# Substitutions in a minibinder against a TfoX N-terminal domain-containing protein

The target was a TfoX N-terminal domain-containing protein from the Terrabacteria group.

Target sequence: MTPASDEHFWVLAERLCAEPNVTRSTMMGLPCLRCDGQFFGCLDRRSGELVVKLAQTRVDKLVGAGHARPFAPAGRRFRQWATISVAQQDLWGDYLAEAMSFVMQAPDRSPDPRRGVSPTPTRRPQRTHR

Starting binder sequence: SLKEAKKIFIEEVESLDDEELFDVINALEAGSEKRLFRMARKVGISKKNAKIFTKIAMRIARKYIKENGKLPFSVYNLKKDRKFLINQAKKLN

Predicted structure:
């Protein structure tokens, strides 16, 4: 049971929604936050833990240091999502701000469509060694 | 044609890994066709197929919300979510 975690998440969400581009919503049955429509954080209701979207290298560092756990809802860890424990809830605001900054820098908001990937529309099967 | 568009959509849904599918579903639930298109491109769908994918996905979502009030996606069962998208695409007329 995670009613205190739920309340804490929504208190943080209210503060973040002072930003004009941040909205509160639900997504796939979870309380979530969007920045310009991009999901960057949600509450995992089964565990009461925060889940945030971050760069893969940042996720790897946090998990390797024991500061976060992998997010693996389908059994295999997600590269750009990390789970932050309830014990670290004093840091949830900082992780949400970091996640928001990350998604605001995501390529789909870039004026250059070639940023971070192969130049022009090569389908994904070749991306493992790009 | 609608038949070819459905085939392309199904093939793209089948080719997405679970994290990419999760991200695409997030974008679909946000309700913005433009942002869904951008996410489809970000996960590696070609420009041509991303236009088709987006139109089919938005049509599925709008129809289902009209009939049922909400989308049925669950973070805890992405396998079911993938199958839902495929089956709904097969049902489009």
């Amino acid at each position: 049971m995670t009613p205190a975690s739920d309340e804490h998440f929504w208190v943080l969400a209210e503060r973040l929604c002072a930003e004009p581009n941040v909205t509160r919503s639900t997504m796939m049955g979870l309380p979530c936050l969007r920045c310009d429509g991009q999901f960057f954080g949600c509450l995992d209701r089964r565990s009461g833990e925060l889940v945030v979207k971050l760069a893969q290298t940042r996720v790897d560092k946090l998990v390797g240091a024991g500061h976060a756990r992998p997010f693996a809802p389908a059994g295999r860890r997600f590269r750009q999502w990390a789970t932050i424990s309830v014990a670290q809830q004093d840091l949830w605001g900082d992780y949400l701000a970091e996640a928001m900054s990350f998604v605001m820098q995501a390529p789909d908001r870039s004026p250059d469509p070639r940023r971070g990937v192969s130049p022009t529309p090569t389908r994904r099967p070749q991306r493992t060694h790009r | 044609s609608l038949k070819e568009a459905k085939k392309i959509f199904i093939e793209e849904v089948e080719s997405l890994d679970d994290e990419e599918l999760f991200d695409v579903i997030n974008a679909l639930e946000a309700g913005s066709e433009k942002r869904l298109f951008r996410m489809a491109r970000k996960v590696g769908i070609s420009k041509k197929n991303a236009k088709i994918f987006t139109k089919i996905a938005m049509r599925i979502a709008r129809k289902y919300i009209k009939e049922n009030g909400k989308l049925p996606f669950s973070v805890y069962n992405l396998k079911k979510d993938r199958k839902f998208l495929i089956n709904q695409a097969k049902k489009l007329n």

All structures and effects on binding described here were computed, and none was tested by experiment.

1. E19->D/E20->D was predicted to destabilize the complex greatly relative to the template, meaning the best design so far, here the starting binder. In binder helix 2, E19 had lain against target F78, R79 and W81, hydrogen-bonded to the target backbone and formed a salt bridge with R79, while E20 had paired with target R127. The new design could not be placed reliably. Since aspartate preserves the charge, the reach of one or both glutamates probably mattered.

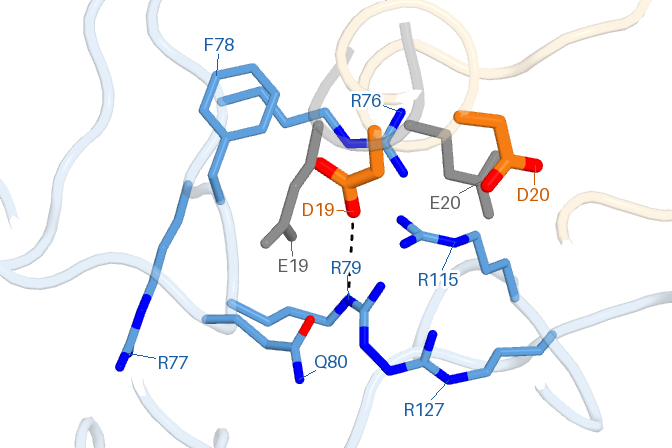
Binder E19->D/E20->D near target F78, R79, Q80 and R127, with old side chains gray, new ones orange and target residues blue. Here and below, any dashes link polar atoms that lie close in one sampled model; the text goes by what most predictions agree on, which may be fewer bonds.

2. R35->Y/K42->R/S74->D was predicted to stabilize the complex and became the template. In binder helix 3, Y35 rested on target Q38, replacing the arginine's contacts with target D36 and G37. Binder R42 remained near the like charge of target K53 but added a hydrogen bond to the backbone of target P107. Binder loop position 74 only grazed target M28 in either form. No single substitution could be credited.

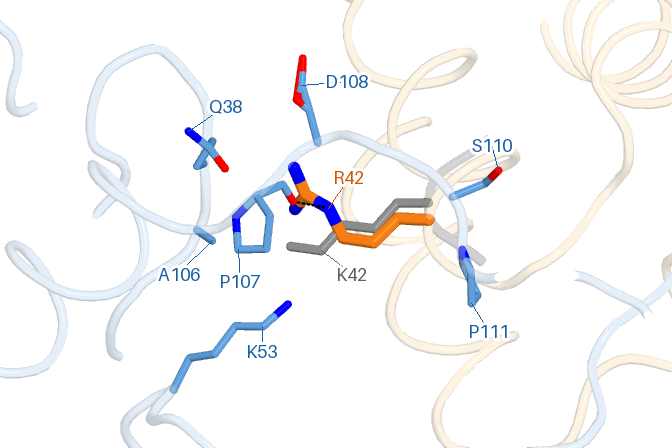
Binder K42->R with target Q38, K53 and P107.

3. For E20->Y/Y76->N, the prediction was a large destabilization. Binder Y20 found target D112 and R114, but the binder shifted. Its loop residue Y76 had packed against target L30, D44 and R46 and hydrogen-bonded to D44 and the adjoining backbone, whereas asparagine scarcely reached this patch. Losing the ring and hydroxyl plausibly contributed.

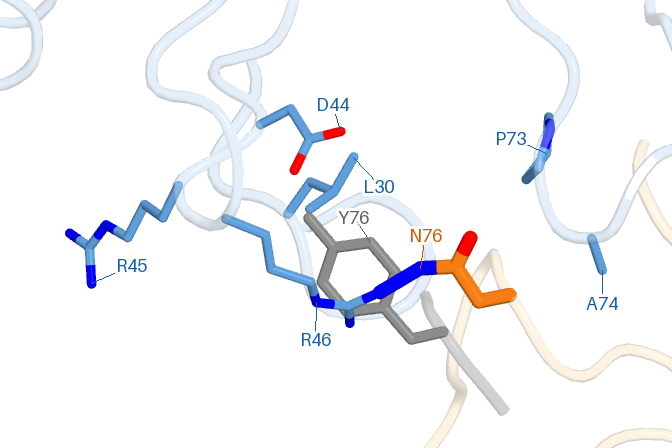
Binder Y76->N with target L30, D44, R45 and R46.

4. S15->W/R42->K/D81->N was predicted to stabilize the complex and was carried forward. In binder helix 1, W15 lay against target R124 and R127, where serine had offered only a backbone hydrogen bond to R127. Aromatic rings pair well with arginine, which may have helped. The restored binder K42 gave up the bond to target P107, and position 81 in binder helix 5 remained peripheral.

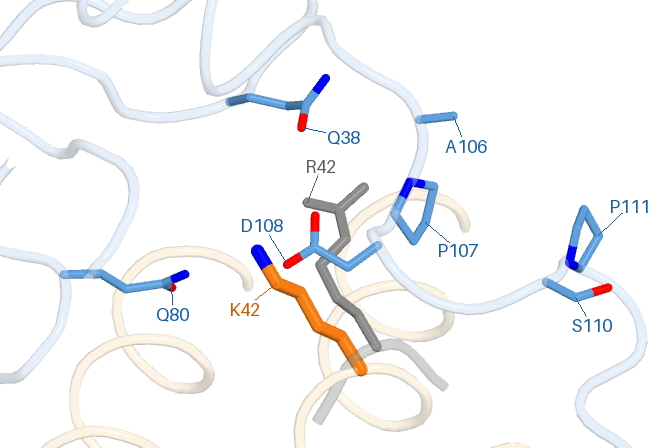
Binder R42->K with target Q38, Q80 and P107.

5. A large loss of stability was predicted for L16->F/E29->A. Binder E29, in helix 2, had packed against target M27 and M28 and hydrogen-bonded to the M28 backbone. Alanine, whose side chain cannot make that bond, met target R34 and F39 in a shifted pose. Binder loop residue F16 found no lasting partner, so position 29 offered the more visible explanation.

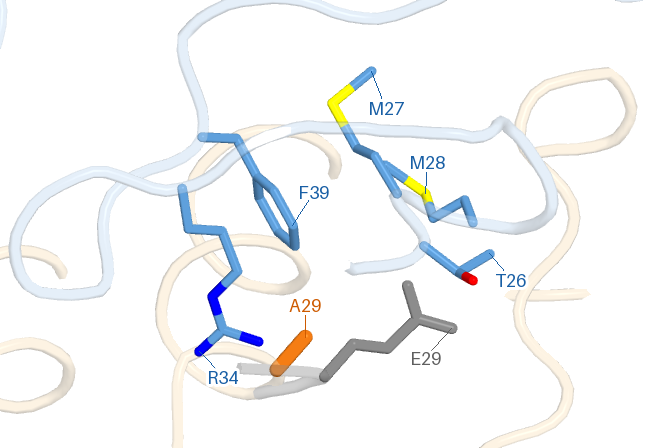
Binder E29->A with target M27, M28, R34 and F39.

6. F22->L/E29->Q was predicted to destabilize the complex severely. F22, in binder helix 2, had occupied a hydrophobic pocket of target M27, M28, F71, P73, F78 and W81. Leucine lost M27, F71 and P73 as the binder moved, suggesting that it filled the pocket poorly. Binder Q29 kept the bond to the target M28 backbone but lacked the negative charge and the packing against M27.

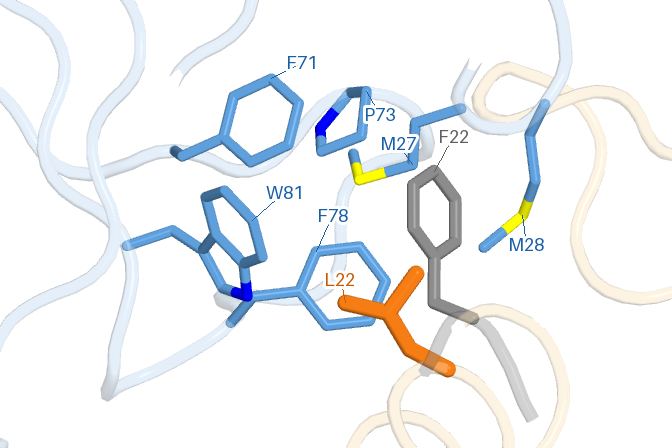
Binder F22->L with target M27, M28, F71, F78 and W81.

7. E11->D/R41->Y left predicted stability essentially unchanged and was not retained. Position 11 in binder helix 1 made no persistent contact with either side chain. Y41, in binder helix 3, gained packing against target R109, perhaps offset by losses elsewhere at target R124 and R127.

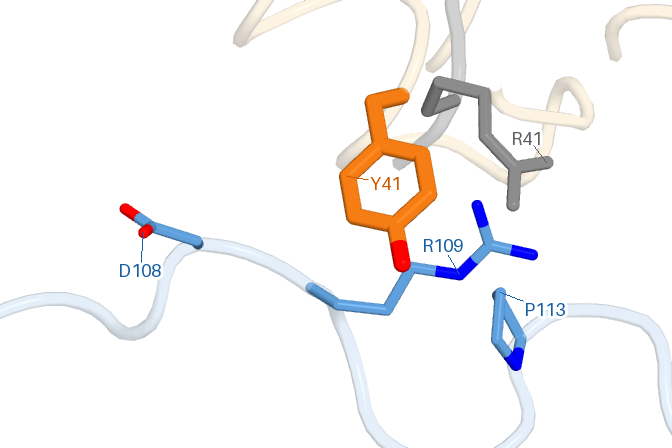
Binder R41->Y with target D108, R109 and P113.

8. With E19->Q/N26->H/E29->M, the complex was predicted to be much less stable. All three lay in binder helix 2. Q19 lost the salt bridge to target R79 and the neighboring backbone bonds, H26 lost hydrogen bonding to target R34, and M29 lost it to target M28. Both H26 and M29 lay against target F39 in the altered pose, but packing apparently could not replace the polar contacts.

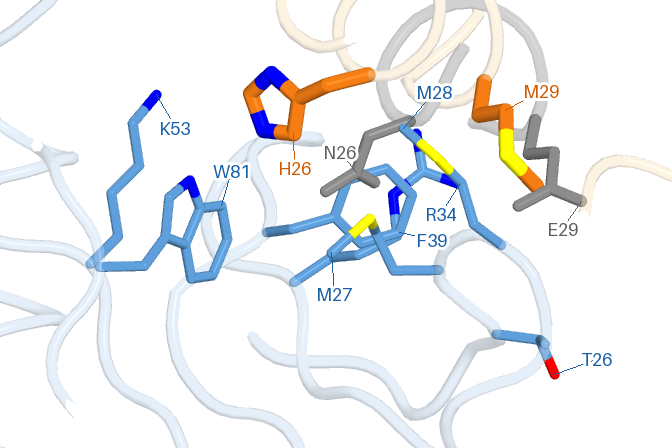
Binder N26->H/E29->M with target M27, M28, R34 and F39.

9. D17->N/D18->W/F73->L was predicted to destabilize the complex. Neutralizing binder loop residue D17 removed its salt bridges with target R79 and R127, a likely cost on this basic surface. In binder helix 2, position 18 exchanged target A74 for R76, while binder loop residue L73 preserved contact with target M28.

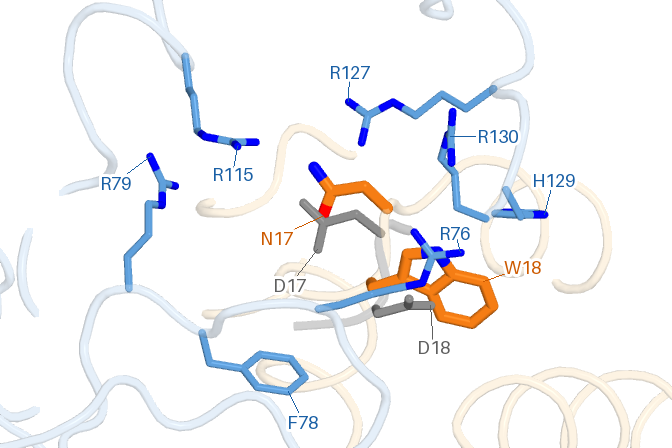
Binder D17->N/D18->W with target R76, R79 and R127.

10. The design D17->W/E20->Y/L78->Y was predicted to destabilize the complex greatly. The binder moved, W17 settled against target R124 and P125, and Y78 in binder helix 5 reached target R76 as well as A74. Binder Y20 had no stable partner. The added aromatic surface seemingly did not repay the salt bridges lost from binder positions 17 and 20.

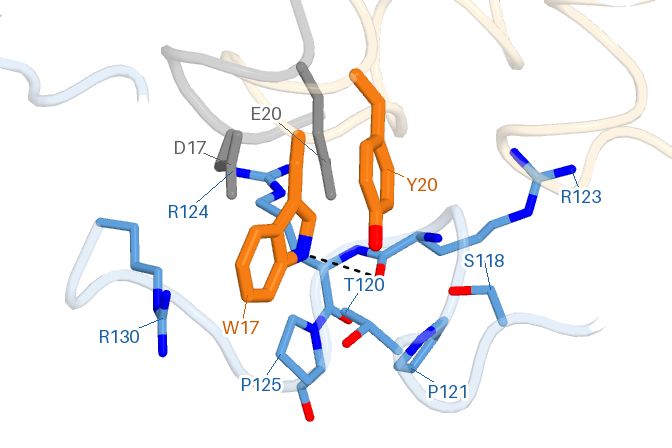
Binder D17->W/E20->Y with target R123, R124 and P125.

11. No appreciable change in stability was predicted for W15->S/N26->Q/Y35->R, and the template was kept. Binder S15 lost the tryptophan's packing, but in a shifted pose Q26 hydrogen-bonded to target K53 instead of R34, and R35 bonded to the backbone of target D36. These changes may have balanced, and neither binder W15 nor Y35 appeared indispensable.

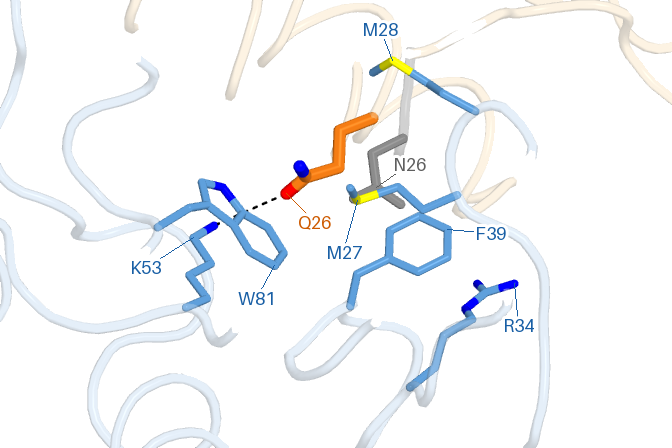
Binder N26->Q with target M27, R34, F39 and K53.

12. E12->K/F22->H/L78->M brought a large predicted destabilization. Binder H22 stayed in the hydrophobic pocket but lost target F71 and P73, and binder M78 only brushed target A74. Position 12 in binder helix 1 had hardly engaged the target. Together with design 6, this suggested that the pocket preferred a large, nonpolar ring, although neither design isolated position 22.

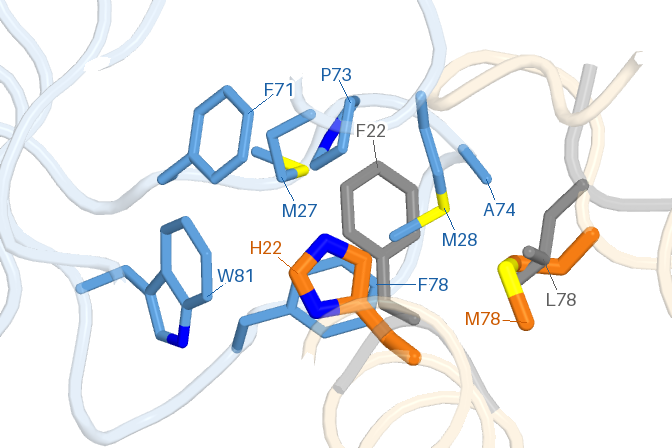
Binder F22->H/L78->M with target F71, P73, A74, F78 and W81.

13. N26->Q/E29->D was predicted to stabilize the complex and became the template. Binder Q26 kept contact with target M27 but released R34 and F39, while D29 retained its packing and hydrogen bond with target M28. Elsewhere, binder Y35 gained a bond to the target F39 backbone, and binder V75 regained target M28. The substituted residues themselves lost contacts, so their interactions did not readily explain the gain.

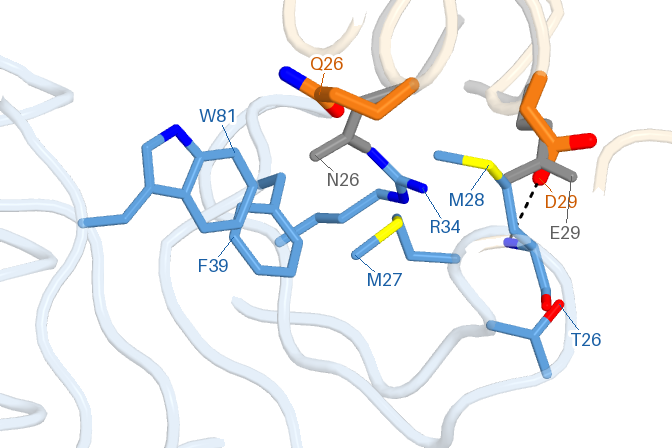
Binder N26->Q/E29->D with target M27, M28, R34 and F39.

14. D23->A/R38->A/V75->F was predicted to destabilize the complex severely. The alanines removed the links from D23, in binder helix 2, to target K53 and W81, and from R38, in binder helix 3, to target Q38. Binder loop residue F75 extended beyond the valine's contacts to target M27, C42 and F71, and the pose changed. The lost polar bonds, the added bulk or both could have been responsible.

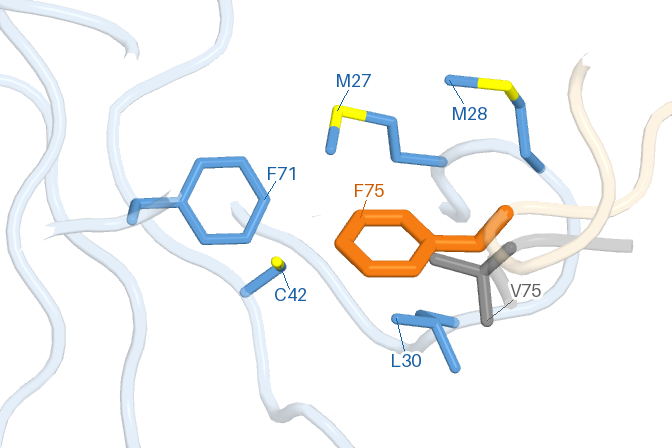
Binder V75->F with target M27, M28, L30, C42 and F71.

15. Lower stability was predicted for D18->S/R41->E/Y76->N. Binder S18 hydrogen-bonded to target R76 in a displaced pose, and binder E41 made no lasting contact. As in design 3, binder N76 lost the tyrosine's hydrogen bond to target D44 and its packing against D44 and R46, again implicating this loop position.

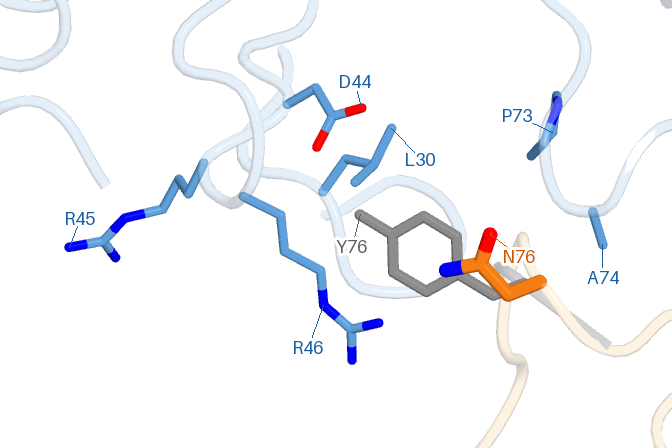
Binder Y76->N with target D44, R46, P73 and A74.

16. E20->Q/I45->L/D74->T was predicted to destabilize the complex greatly. Binder E20 had formed salt bridges with target R79 and R127, whereas neutral glutamine only skimmed target R123 as the binder shifted. Binder loop positions 45 and 74 had little or no target contact before or after, making the lost bridges the most evident candidate cause.

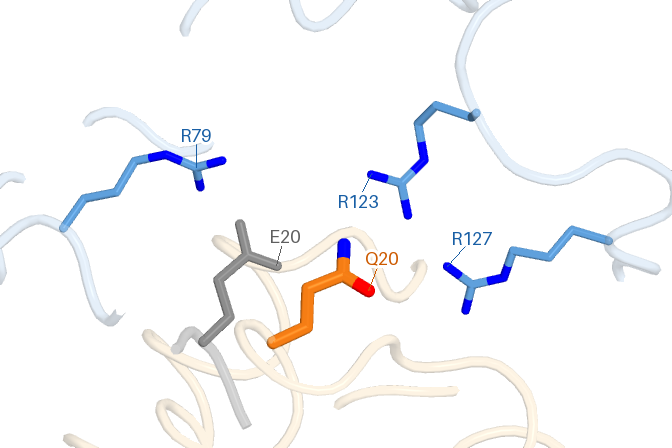
Binder E20->Q with target R79, R123 and R127.

17. For L16->E/D74->M, the prediction was a less stable complex. Binder E16 made only glancing contact with target R115, and binder M74, like the aspartate, hardly met target M28. The pose changed, but the contacts gave no clear reason for the loss.

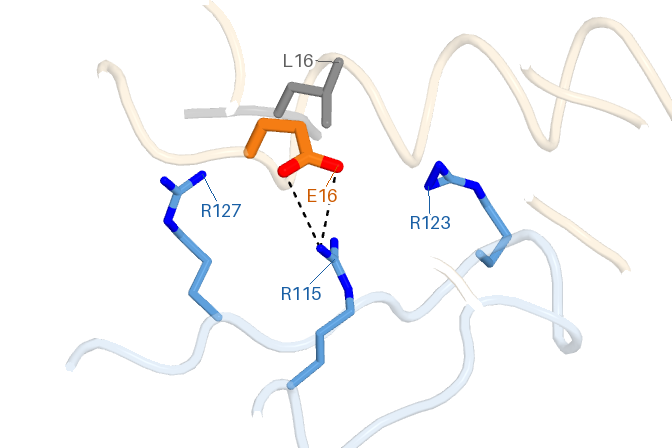
Binder L16->E with target R115, R123 and R127.

18. E12->R/D18->S/I45->V was predicted to leave stability about the same and was not adopted. Binder R12 approached the like charge of target R127, S18 loosened the contact with target A74, and V45 stayed clear of the target. Although the binder shifted, these peripheral positions appeared to tolerate the combination.

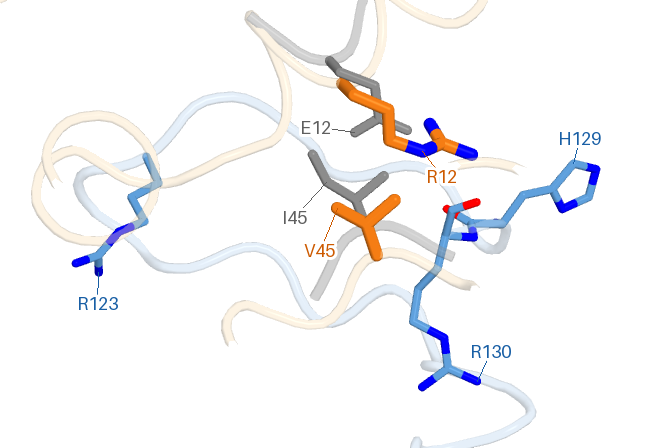
Binder E12->R/I45->V with target R123, H129 and R130.

Design 13 was the best overall. It carried S15->W/N26->Q/E29->D/R35->Y/S74->D/D81->N and was predicted to form a far more stable complex than the starting binder, with a confidently modeled interface.

Final binder sequence: SLKEAKKIFIEEVEWLDDEELFDVIQALDAGSEKYLFRMARKVGISKKNAKIFTKIAMRIARKYIKENGKLPFDVYNLKKNRKFLINQAKKLN

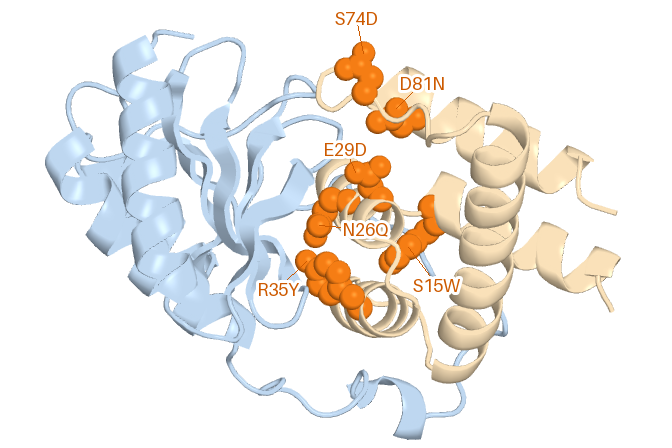
The whole final complex, with the target pale blue, the binder pale orange and side chains that differ from the start as orange spheres.

The predictions favored an interface carried by binder helix 2, although substitutions were always combined and individual preferences remain inferences. At its center, binder F22 supplied a nonpolar ring for the target's pocket of methionines and aromatic residues. Acidic binder residues flanked it: D17, E19 and E20 faced target R79 and R127, and D23 paired with target K53. Binder position 29 did best as an acid bonded to the target M28 backbone, particularly as aspartate together with Q26.

Beyond that helix, the favored binder kept hydrophobic residues at 73 and 75 against target M28 and a tyrosine at 76 against target D44 and R46, while its W15 and Y35 seemed replaceable. The predictions argued against shortening the binder's E19/E20 pair, neutralizing its interface acids, or placing smaller side chains at 22 or 76. Extra hydrophobic contact did not rescue designs that gave up those polar anchors.